Researcher: What surface does this 73-residue minibinder cover on its target, the Paenibacillus flagellar assembly factor FliW?

Target sequence: MRINTLALGEIEYTEEEVLTFPNGIPGFEEYTRFLIIGRGEAFSYLQSLEDEGISFVILNPFDIYRAYEFELSQEDQDELEIRSEEGIEIWSIVTLGKQPEQYTVNLMGPLVVNTVSCLGKQVVLHHSPYGTKHSLVELIANSKEGE

Starting binder: GSDEDDVVLVIERVEDENGRVVKYIIRARRNVPRGEVGRVRRRVMSLRDWLDQLAKQDPELARRLRRRLGLDQ

Folding the sequences together gives this model.
């Protein structure tokens, strides 16, 4: 199957690669079917299959901030049909700015994906120390101490 | 690279005194013993590897970030 995207042009995908976000993403609740494109790259994309212009820049937050840690409730695990740790992916939405110092990462709202069930959800970490606009540069600086 | 710490994404069960699961904790851990194979084993990129991947996507951005972070060669 093929889809045109504003971010990446035409891409080819299989039905097994399609993720369902049953509740969408806050602010974009009507979009429930997505692809993750560019796994293994520094930035990846969460691309809507329902609107070629709806795409989120994402990254694996543990690649740039090793101290990241959060709890996943039983309710979230039930909703994602998590039966084991296999196939679980964690992504954070990145907001780009004019300069790298303005790039932010949403650590309060990680995207949790179960690739076994092909389900995803943006989980909101209400009781964490994290916000929605952490500086990417500052997160990387903290991770530098871990190298 | 081959010098990657064995850093993996781990899902840990937290149980109450009756053995009921009350939450799961998701975090990165170093040097996880191989005997804990039932946990998530997704390797986490080193910062250098992450910046090397970024350089393939956007070499100017990678250069600016390295300079900003004091990581330029």
């Amino acid at each position: 199957m093929r889809i045109n995207t504003l971010a990446l042009g035409e891409i080819e995908y299989t039905e097994e690669e399609v993720l369902t976000f049953p509740n969408g993403i806050p602010g974009f609740e009507e979009y429930t079917r997505f692809l993750i494109i560019g796994r293994g790259e520094a930035f990846s994309y969460l691309q809507s299959l329902e609107d070629e212009g709806i795409s989120f820049v994402i990254l694996n937050p543990f690649d740039i901030y090793r101290a990241y840690e959060f709890e996943l409730s039983q309710e979230d695990q039930d909703e994602l049909e998590i039966r084991s740790e296999e196939g679980i992916e964690i992504w954070s939405i990145v907001t780009l700015g004019k300069q790298p110092e303005q790039y932010t990462v949403n650590l309060m709202g990680p995207l949790v994906v179960n690739t076994v069930s092909c389900l995803g959800k943006q989980v909101v970490l209400h009781h964490s120390p994290y916000g929605t606009k952490h500086s990417l540069v500052e997160l990387i600086a903290n991770s530098k101490e871990g190298e | 690279g081959s010098d990657e710490d064995d850093v993996v994404l781990v899902i840990e069960r937290v149980e109450d005194e009756n053995g009921r699961v009350v939450k799961y904790i998701i975090r990165a851990r170093r040097n996880v013993p191989r005997g804990e194979v039932g946990r998530v084993r997704r390797r986490v990129m080193s910062l250098r590897d992450w910046l090397d991947q970024l350089a393939k996507q956007d070499p100017e951005l990678a250069r600016r970030l390295r300079r900003r972070l004091g990581l330029d060669q």

Modeller: Its strands lie along the target's Phe70 to Leu72 edge and over Phe62, with glutamates nearby. Its helices cover target Ala42, Phe43, Pro100 and Ile140. Every structure and binding effect here is computed, and none is measured.

Researcher: Take mutations I11E and Q57K. Binder Ile11, in the first strand, touches target Glu85 and Ile88; Gln57, in the first helix, hydrogen-bonds to target Glu41 and the Ala42 and Phe43 backbone. Before I order this variant, does it hurt binding?

Modeller: Yes, predicted binding suffers badly, with no reliable placement on the target. Glutamate may be repelled by Glu85, or lysine may disrupt the hydrogen bonds. The starting design remains the incumbent, our best so far.

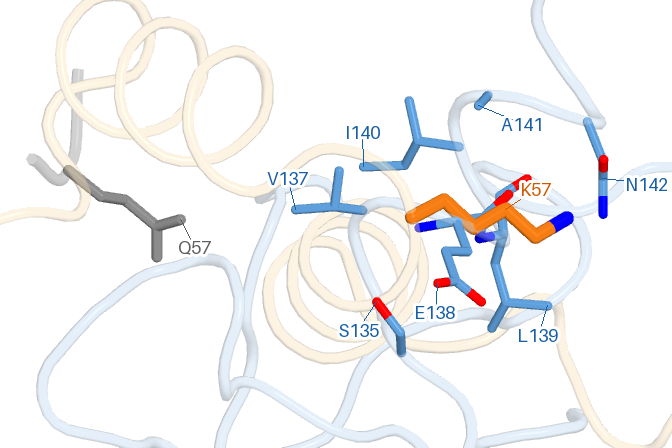
Q57K laid onto the earlier pose near target Val137, Glu138 and Ile140, with the old side chain gray, the new orange and target residues blue. In every panel, a dashed line is a polar contact in that particular model; a bond that most other predictions lack is treated as absent in the text.

Researcher: Next are L9I, R13K, V44Y and L65E. Leu9 touches target Phe62, loop residue Val44 meets Phe62, Asp63 and Arg66, and second-helix Leu65 meets Pro100. Arg13 has no steady partner. I need something as good as the incumbent. Does this clear that bar?

Modeller: No, it is predicted to fall far short, without a dependable pose. Tyrosine could crowd Phe62 and glutamate could resist burial, but these effects can't be separated.

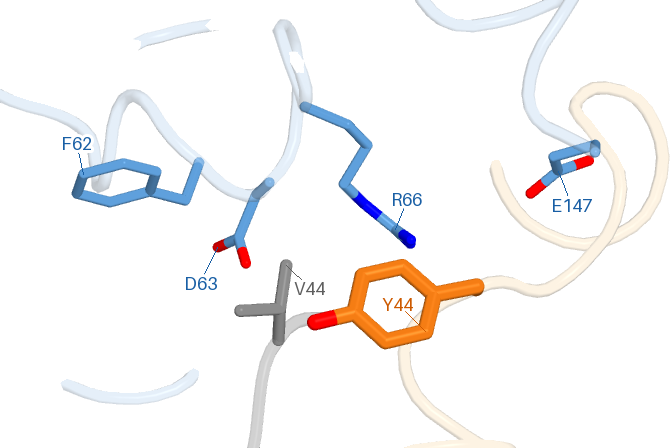
V44Y laid onto the earlier pose, beside target Phe62, Asp63 and Arg66.

Researcher: Now M45K, W50F and Q53A. Loop residue Met45 hydrogen-bonds through its backbone to target Asp63 and Arg66. In the first helix, Trp50 hydrogen-bonds to target Ala42's backbone and touches Phe43, Asp63, Ile64 and Ile140, while Gln53 touches Glu41 and Ala42. Does affinity gain?

Modeller: Yes, predicted affinity improves, making this the incumbent. Lys45 keeps the backbone bonds, adds a salt bridge to target Asp63 and hydrogen-bonds to the Gly40 and Glu41 backbone. Phe50 gives up the hydrogen bond and Phe43 contact, and Ala53 retains only Ala42. Lysine plausibly suits this acidic spot, though the mutations share the credit.

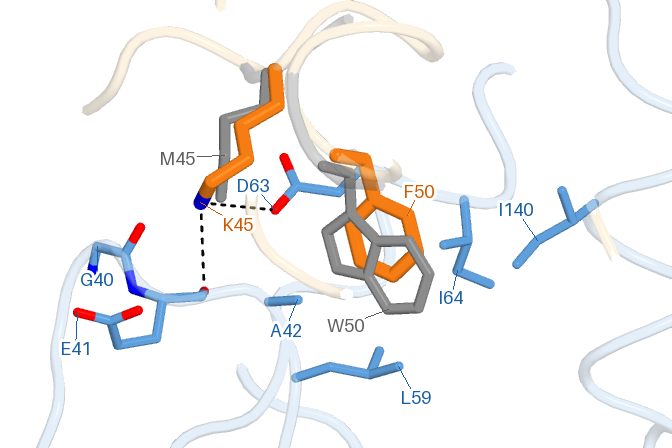
W50F and M45K among target Gly40, Glu41, Ala42, Asp63 and Ile64.

Researcher: Second-strand Ile26 pairs its backbone with target Phe70 and nestles among Phe62, Phe70, Leu72 and Ile90. Weaker or stronger with I26L?

Modeller: Weaker, in the prediction. Leucine keeps the pairing but loses target Phe62, as does binder Ala28. Isoleucine's branching near the backbone probably fits both the strand and this pocket better.

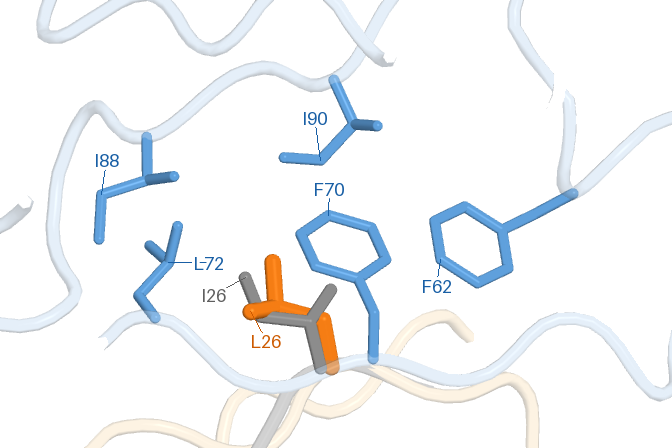
I26L beside target Phe62, Phe70, Leu72 and Ile90.

Researcher: In the incumbent, loop residue Arg39 forms a salt bridge with target Glu85. Gain, loss or no change from R39L?

Modeller: Essentially no predicted change, so Arg39 stays. Leucine only grazes Glu85, suggesting that the bridge contributes little, as is common when water competes for the charges.

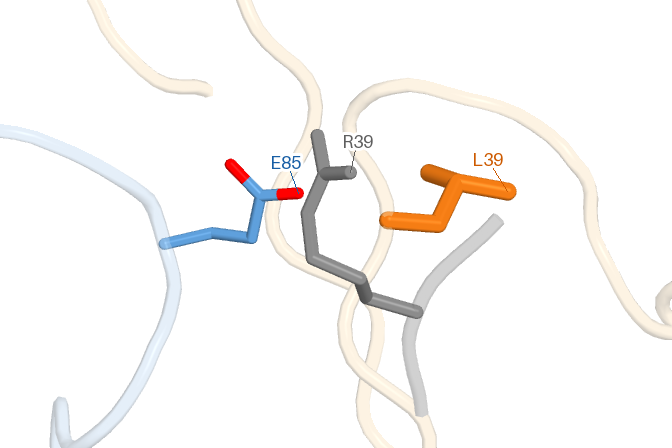
R39L near target Glu85, with the old binder laid onto the new pose.

Researcher: Consider L9F, V44D and L47Y. Leu9 and Val44 both rest against target Phe62, and first-helix Leu47 now just brushes Arg66 and Ile140. Before this goes on the order sheet, does it hurt binding?

Modeller: Yes, modelled binding drops sharply. Phe9 still meets target Phe62, and Tyr47 gains contacts including a hydrogen bond to Glu147. But Asp44 loses Phe62 and Asp63, and binder Ile26 also loses Phe62. Disturbing that hydrophobic cluster may outweigh the additions.

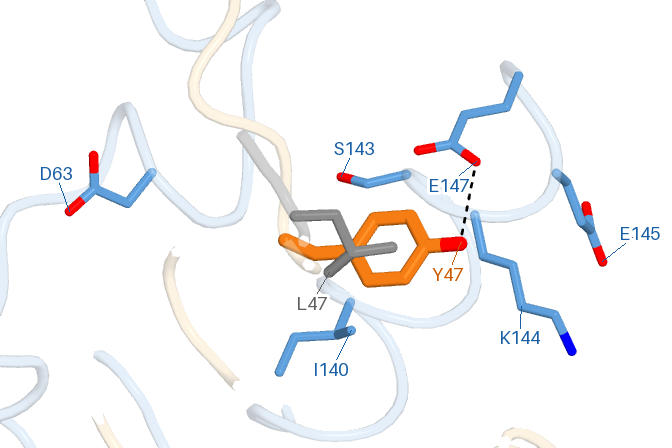
L47Y beside target Ile140, Ser143, Lys144 and Glu147.

Researcher: What about R27M, R39E and L47D? Second-strand Arg27 touches target Glu69, Arg39 bridges to Glu85, and Leu47 lies loosely by Arg66 and Ile140. Does this at least match the incumbent?

Modeller: No, it is predicted to be much poorer, with no settled binding arrangement. Removing positive charges and adding negative ones could repel this acidic surface, although no individual mutation can be blamed.

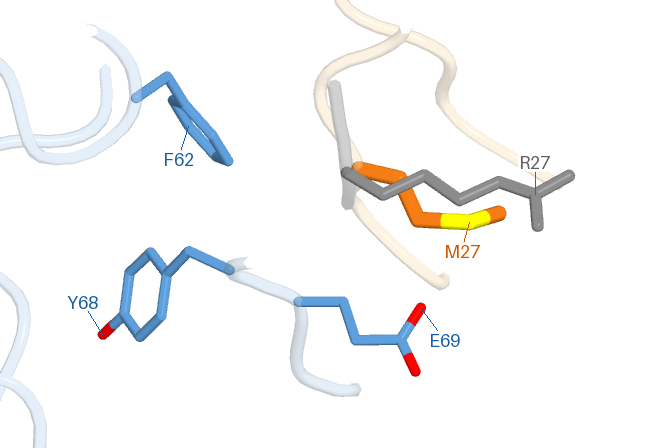
R27M near target Phe62, Tyr68 and Glu69.

Researcher: Then L9Q, R41Q, R42Q and S46A. Leu9 covers target Phe62. In the binder's loop, Arg41 has no steady contact, Arg42 skims target Asn60, Glu89 and Trp91, and Ser46 skims Arg66. Is this a gain in affinity?

Modeller: No, computed affinity falls steeply and the pose is uncertain. Polar glutamine is probably a poor cover for Phe62, and losing the arginines may reduce attraction to the target.

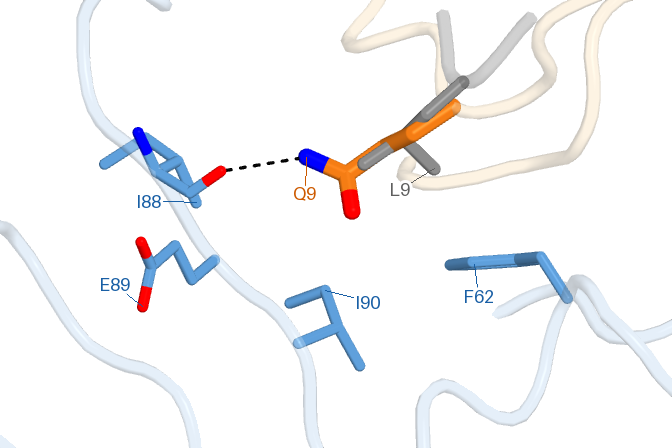
L9Q near target Phe62, Ile88 and Ile90.

Researcher: Ala28, in the second strand, also touches target Phe62. Weaker or stronger with A28D?

Modeller: Predicted to be much weaker, with no trustworthy pose from this mutation alone. Pressing a carboxylate against an aromatic ring likely strips away its water without compensation, and aspartate also suits strands poorly.

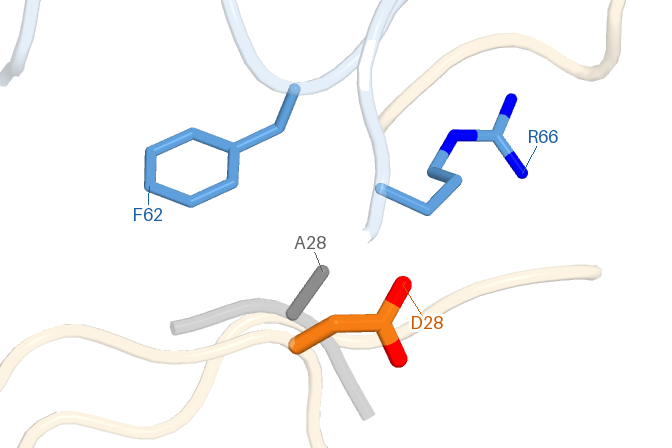
A28D beside target Phe62 and Arg66.

Researcher: Next come L47S, L65Y and L69Y. Leu47 grazes target Arg66 and Ile140. On the second helix, Leu65 meets target Val137 and Ile140, and Leu69 meets Ile140 and Ala141. Gain, loss or no change?

Modeller: A large predicted loss, and the binder finds no convincing position. The tyrosines may be too bulky between the helices, while serine could weaken the binder's own core.

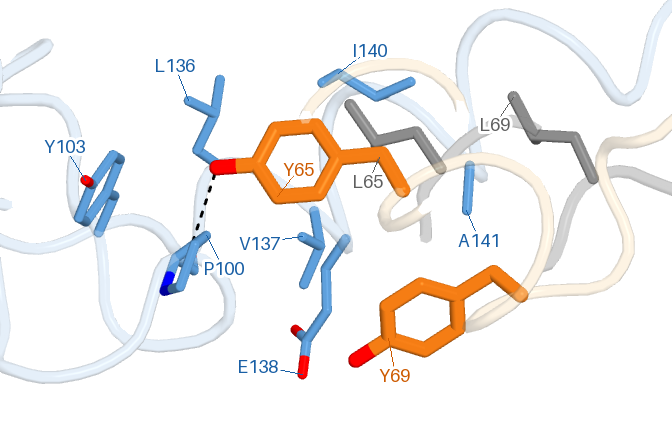
L65Y and L69Y facing target Val137, Ile140 and Ala141.

Researcher: First-strand Arg13 touches target Glu85 in the incumbent. Would ordering R13Q cost me binding?

Modeller: Yes, binding is expected to suffer. Gln13 has no steady partner, and binder Tyr24 loses target Ser84 and Glu85. Arginine's reach and charge may help hold this acidic loop close.

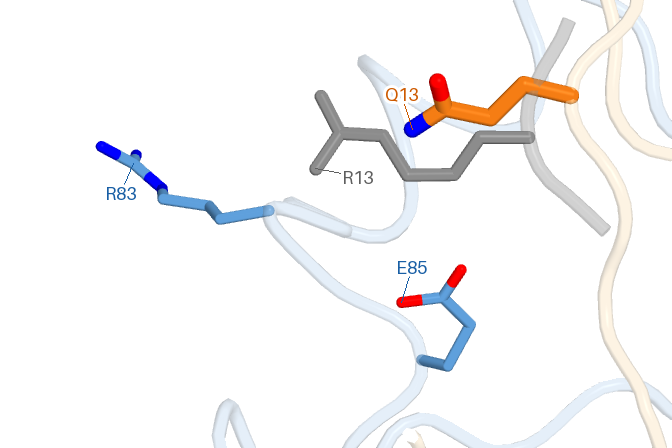
R13Q near target Arg83 and Glu85.

Researcher: Now V7W and R64V. First-strand Val7 only brushes target Arg66, while second-helix Arg64 touches Pro100 and forms a salt bridge with Glu101. Does this variant reach the incumbent's bar?

Modeller: Yes, it is predicted to surpass it and becomes the incumbent. Trp7 lies against target Arg66. Val64 gives up the bridge but touches target Pro100 and Val137, and binder Glu60 gains Pro100. Aromatic rings pair well with arginine, and valine suits nonpolar neighbours, so either could contribute.

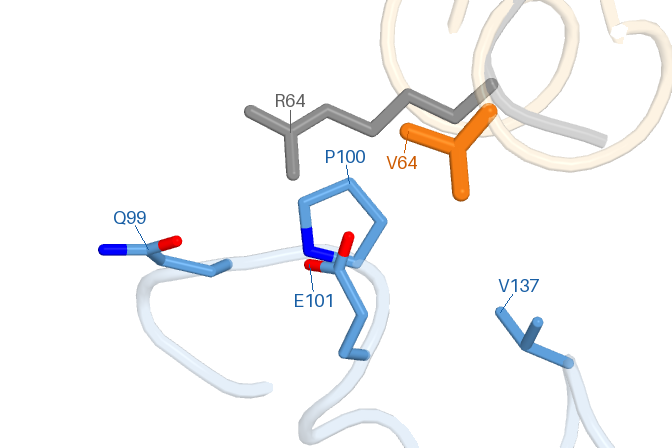
R64V among target Pro100, Glu101 and Val137.

Researcher: Arg27 now forms a salt bridge with target Glu69. Is R27H a gain-of-affinity substitution?

Modeller: Yes, predicted affinity improves, and His27 is carried forward. It touches Glu69 without the bridge, and binder Val44 gains contact with target Asp63. The compact ring may seat the strand better, but the contacts don't fully explain the gain.

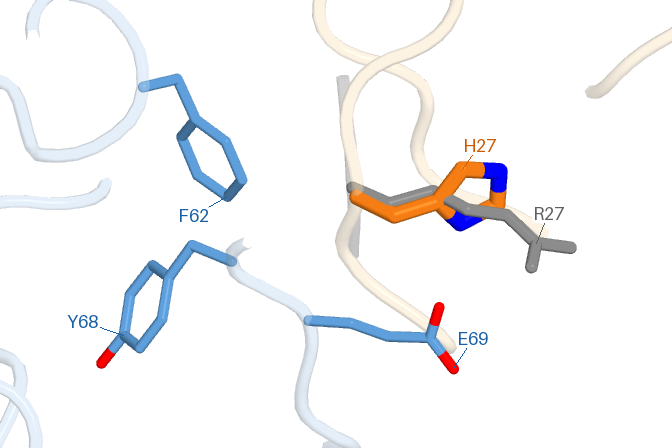
R27H beside target Tyr68 and Glu69.

Researcher: Trp7 rests against target Arg66. Weaker or stronger if W7V restores the valine?

Modeller: Weaker, by prediction. Valine still reaches Arg66, but binder Val44 loses target Asp63. This isolates a benefit of tryptophan, probably the broad face it offers the arginine.

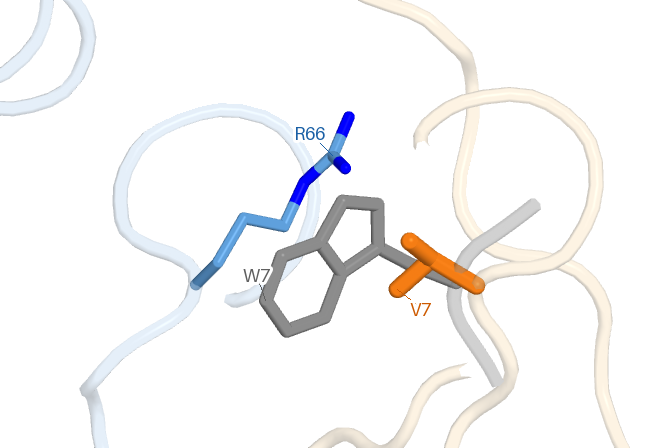
W7V beside target Arg66.

Researcher: Suppose W7V, at that same Arg66 contact, comes with V21P. Val21, in the loop before the second strand, lightly touches target Gln74 and Gln77. Gain, loss or no change?

Modeller: A large predicted loss, beyond that of W7V alone. Both positions keep their partners, so contacts don't explain it. Proline may strain the backbone entering the strand that pairs with the target.

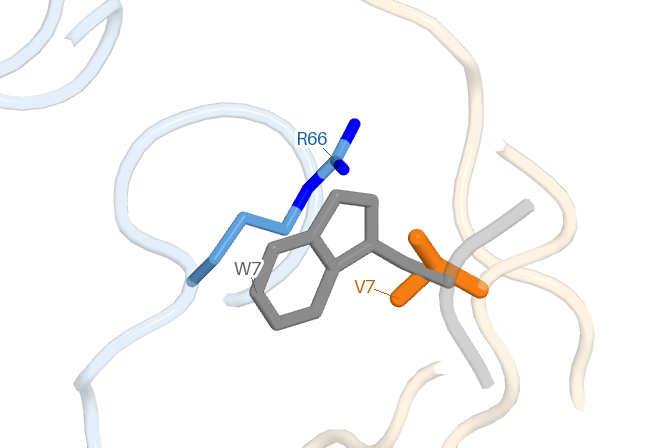
W7V, from the variant also carrying V21P, beside target Arg66.

Researcher: Back to Arg39 and its salt bridge with target Glu85. Before I order R39K, does it hurt binding?

Modeller: No, it is predicted to be essentially neutral, and the incumbent stands. Lysine only skims target Glu85 and Glu86. As with leucine, the bridge seems dispensable.

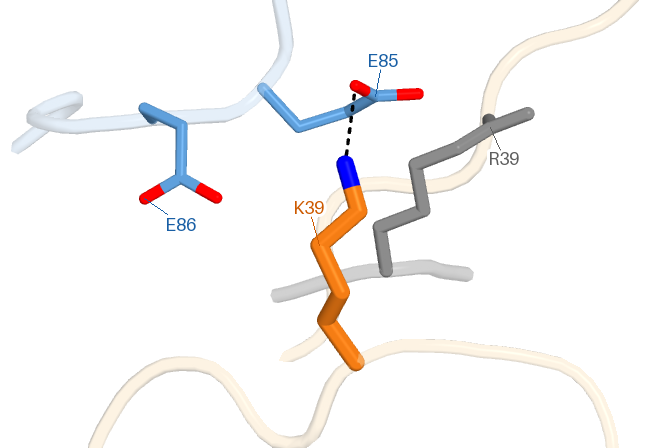
R39K near target Glu85 and Glu86.

Researcher: Take E36R and V40S in the loop, with L47I and D49E in the first helix. Val40 touches target Glu85 and Glu86, and Leu47 grazes Arg66, Ile140 and Lys144. Glu36 and Asp49 lack steady partners. Is this at least as good as the incumbent?

Modeller: Yes, it is predicted to be better, and all these mutations are kept. Ile47 just brushes target Asp63 and Arg66, and the others make no steady contact, so the interface offers little explanation. A more positive net charge or a steadier binder fold might help.

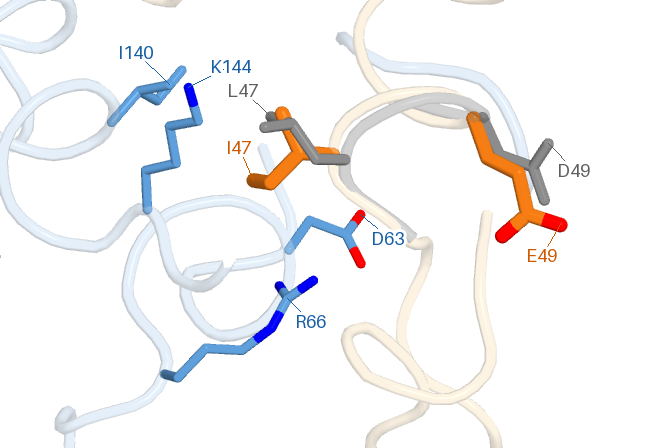
L47I and D49E near target Asp63, Arg66, Ile140 and Lys144.

Researcher: Consider D3S and V22L. Asp3, near the binder's N-terminus, has no steady contact, and second-strand Val22 skims target Leu72, Ser73, Gln74 and Gln77. Does affinity rise?

Modeller: No, computed affinity is about unchanged, so neither is kept. Ser3 stays unengaged and Leu22 only brushes target Ser73, Gln74 and Gln77. Both positions appear peripheral.

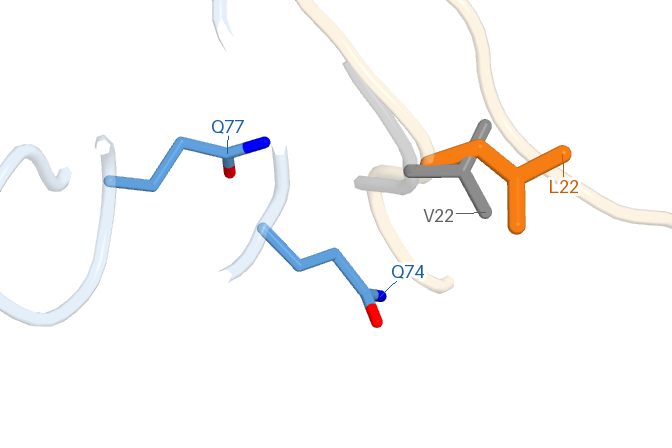
V22L near target Gln74 and Gln77.

Researcher: Which design comes out best overall?

Modeller: The one carrying V7W, R27H, E36R, V40S, M45K, L47I, D49E, W50F, Q53A and R64V. It is predicted to bind far better than the start, with a confidently modelled interface.

Final binder: GSDEDDWVLVIERVEDENGRVVKYIIHARRNVPRGRVGRSRRRVKSIREFLDALAKQDPELARVLRRRLGLDQ

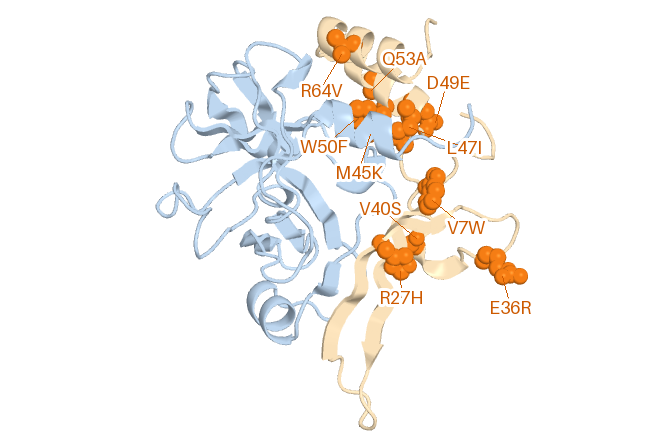
The final complex, with the target pale blue, the binder pale orange and side chains that differ from the start as orange spheres.

Researcher: So what does this target want from a binder?

Modeller: The predictions favor a strand whose Tyr24 and Ile26 pair with the backbone of target Leu72 and Phe70, with nonpolar cover for target Phe62 from Leu9, Ile26 and Val44. Isoleucine beats leucine at binder position 26. They also favor Trp7 against target Arg66, His27 by Glu69 and Arg13 near the Glu85 loop.

With support only from combined mutations, they favor Lys45 at target Asp63 and moderately sized hydrophobic residues on the helices: Phe50, Val64, Leu65 and Leu69, facing the target surface formed by Ile64, Pro100, Val137 and Ile140.

They disfavor aspartate at binder position 28 and, less certainly, other polar residues over Phe62, added acids at the interface, tyrosines at 65 and 69, and proline at 21. Salt bridges from binder positions 27, 39 and 64 appear expendable, so hydrophobic fit and strand pairing are the features to preserve.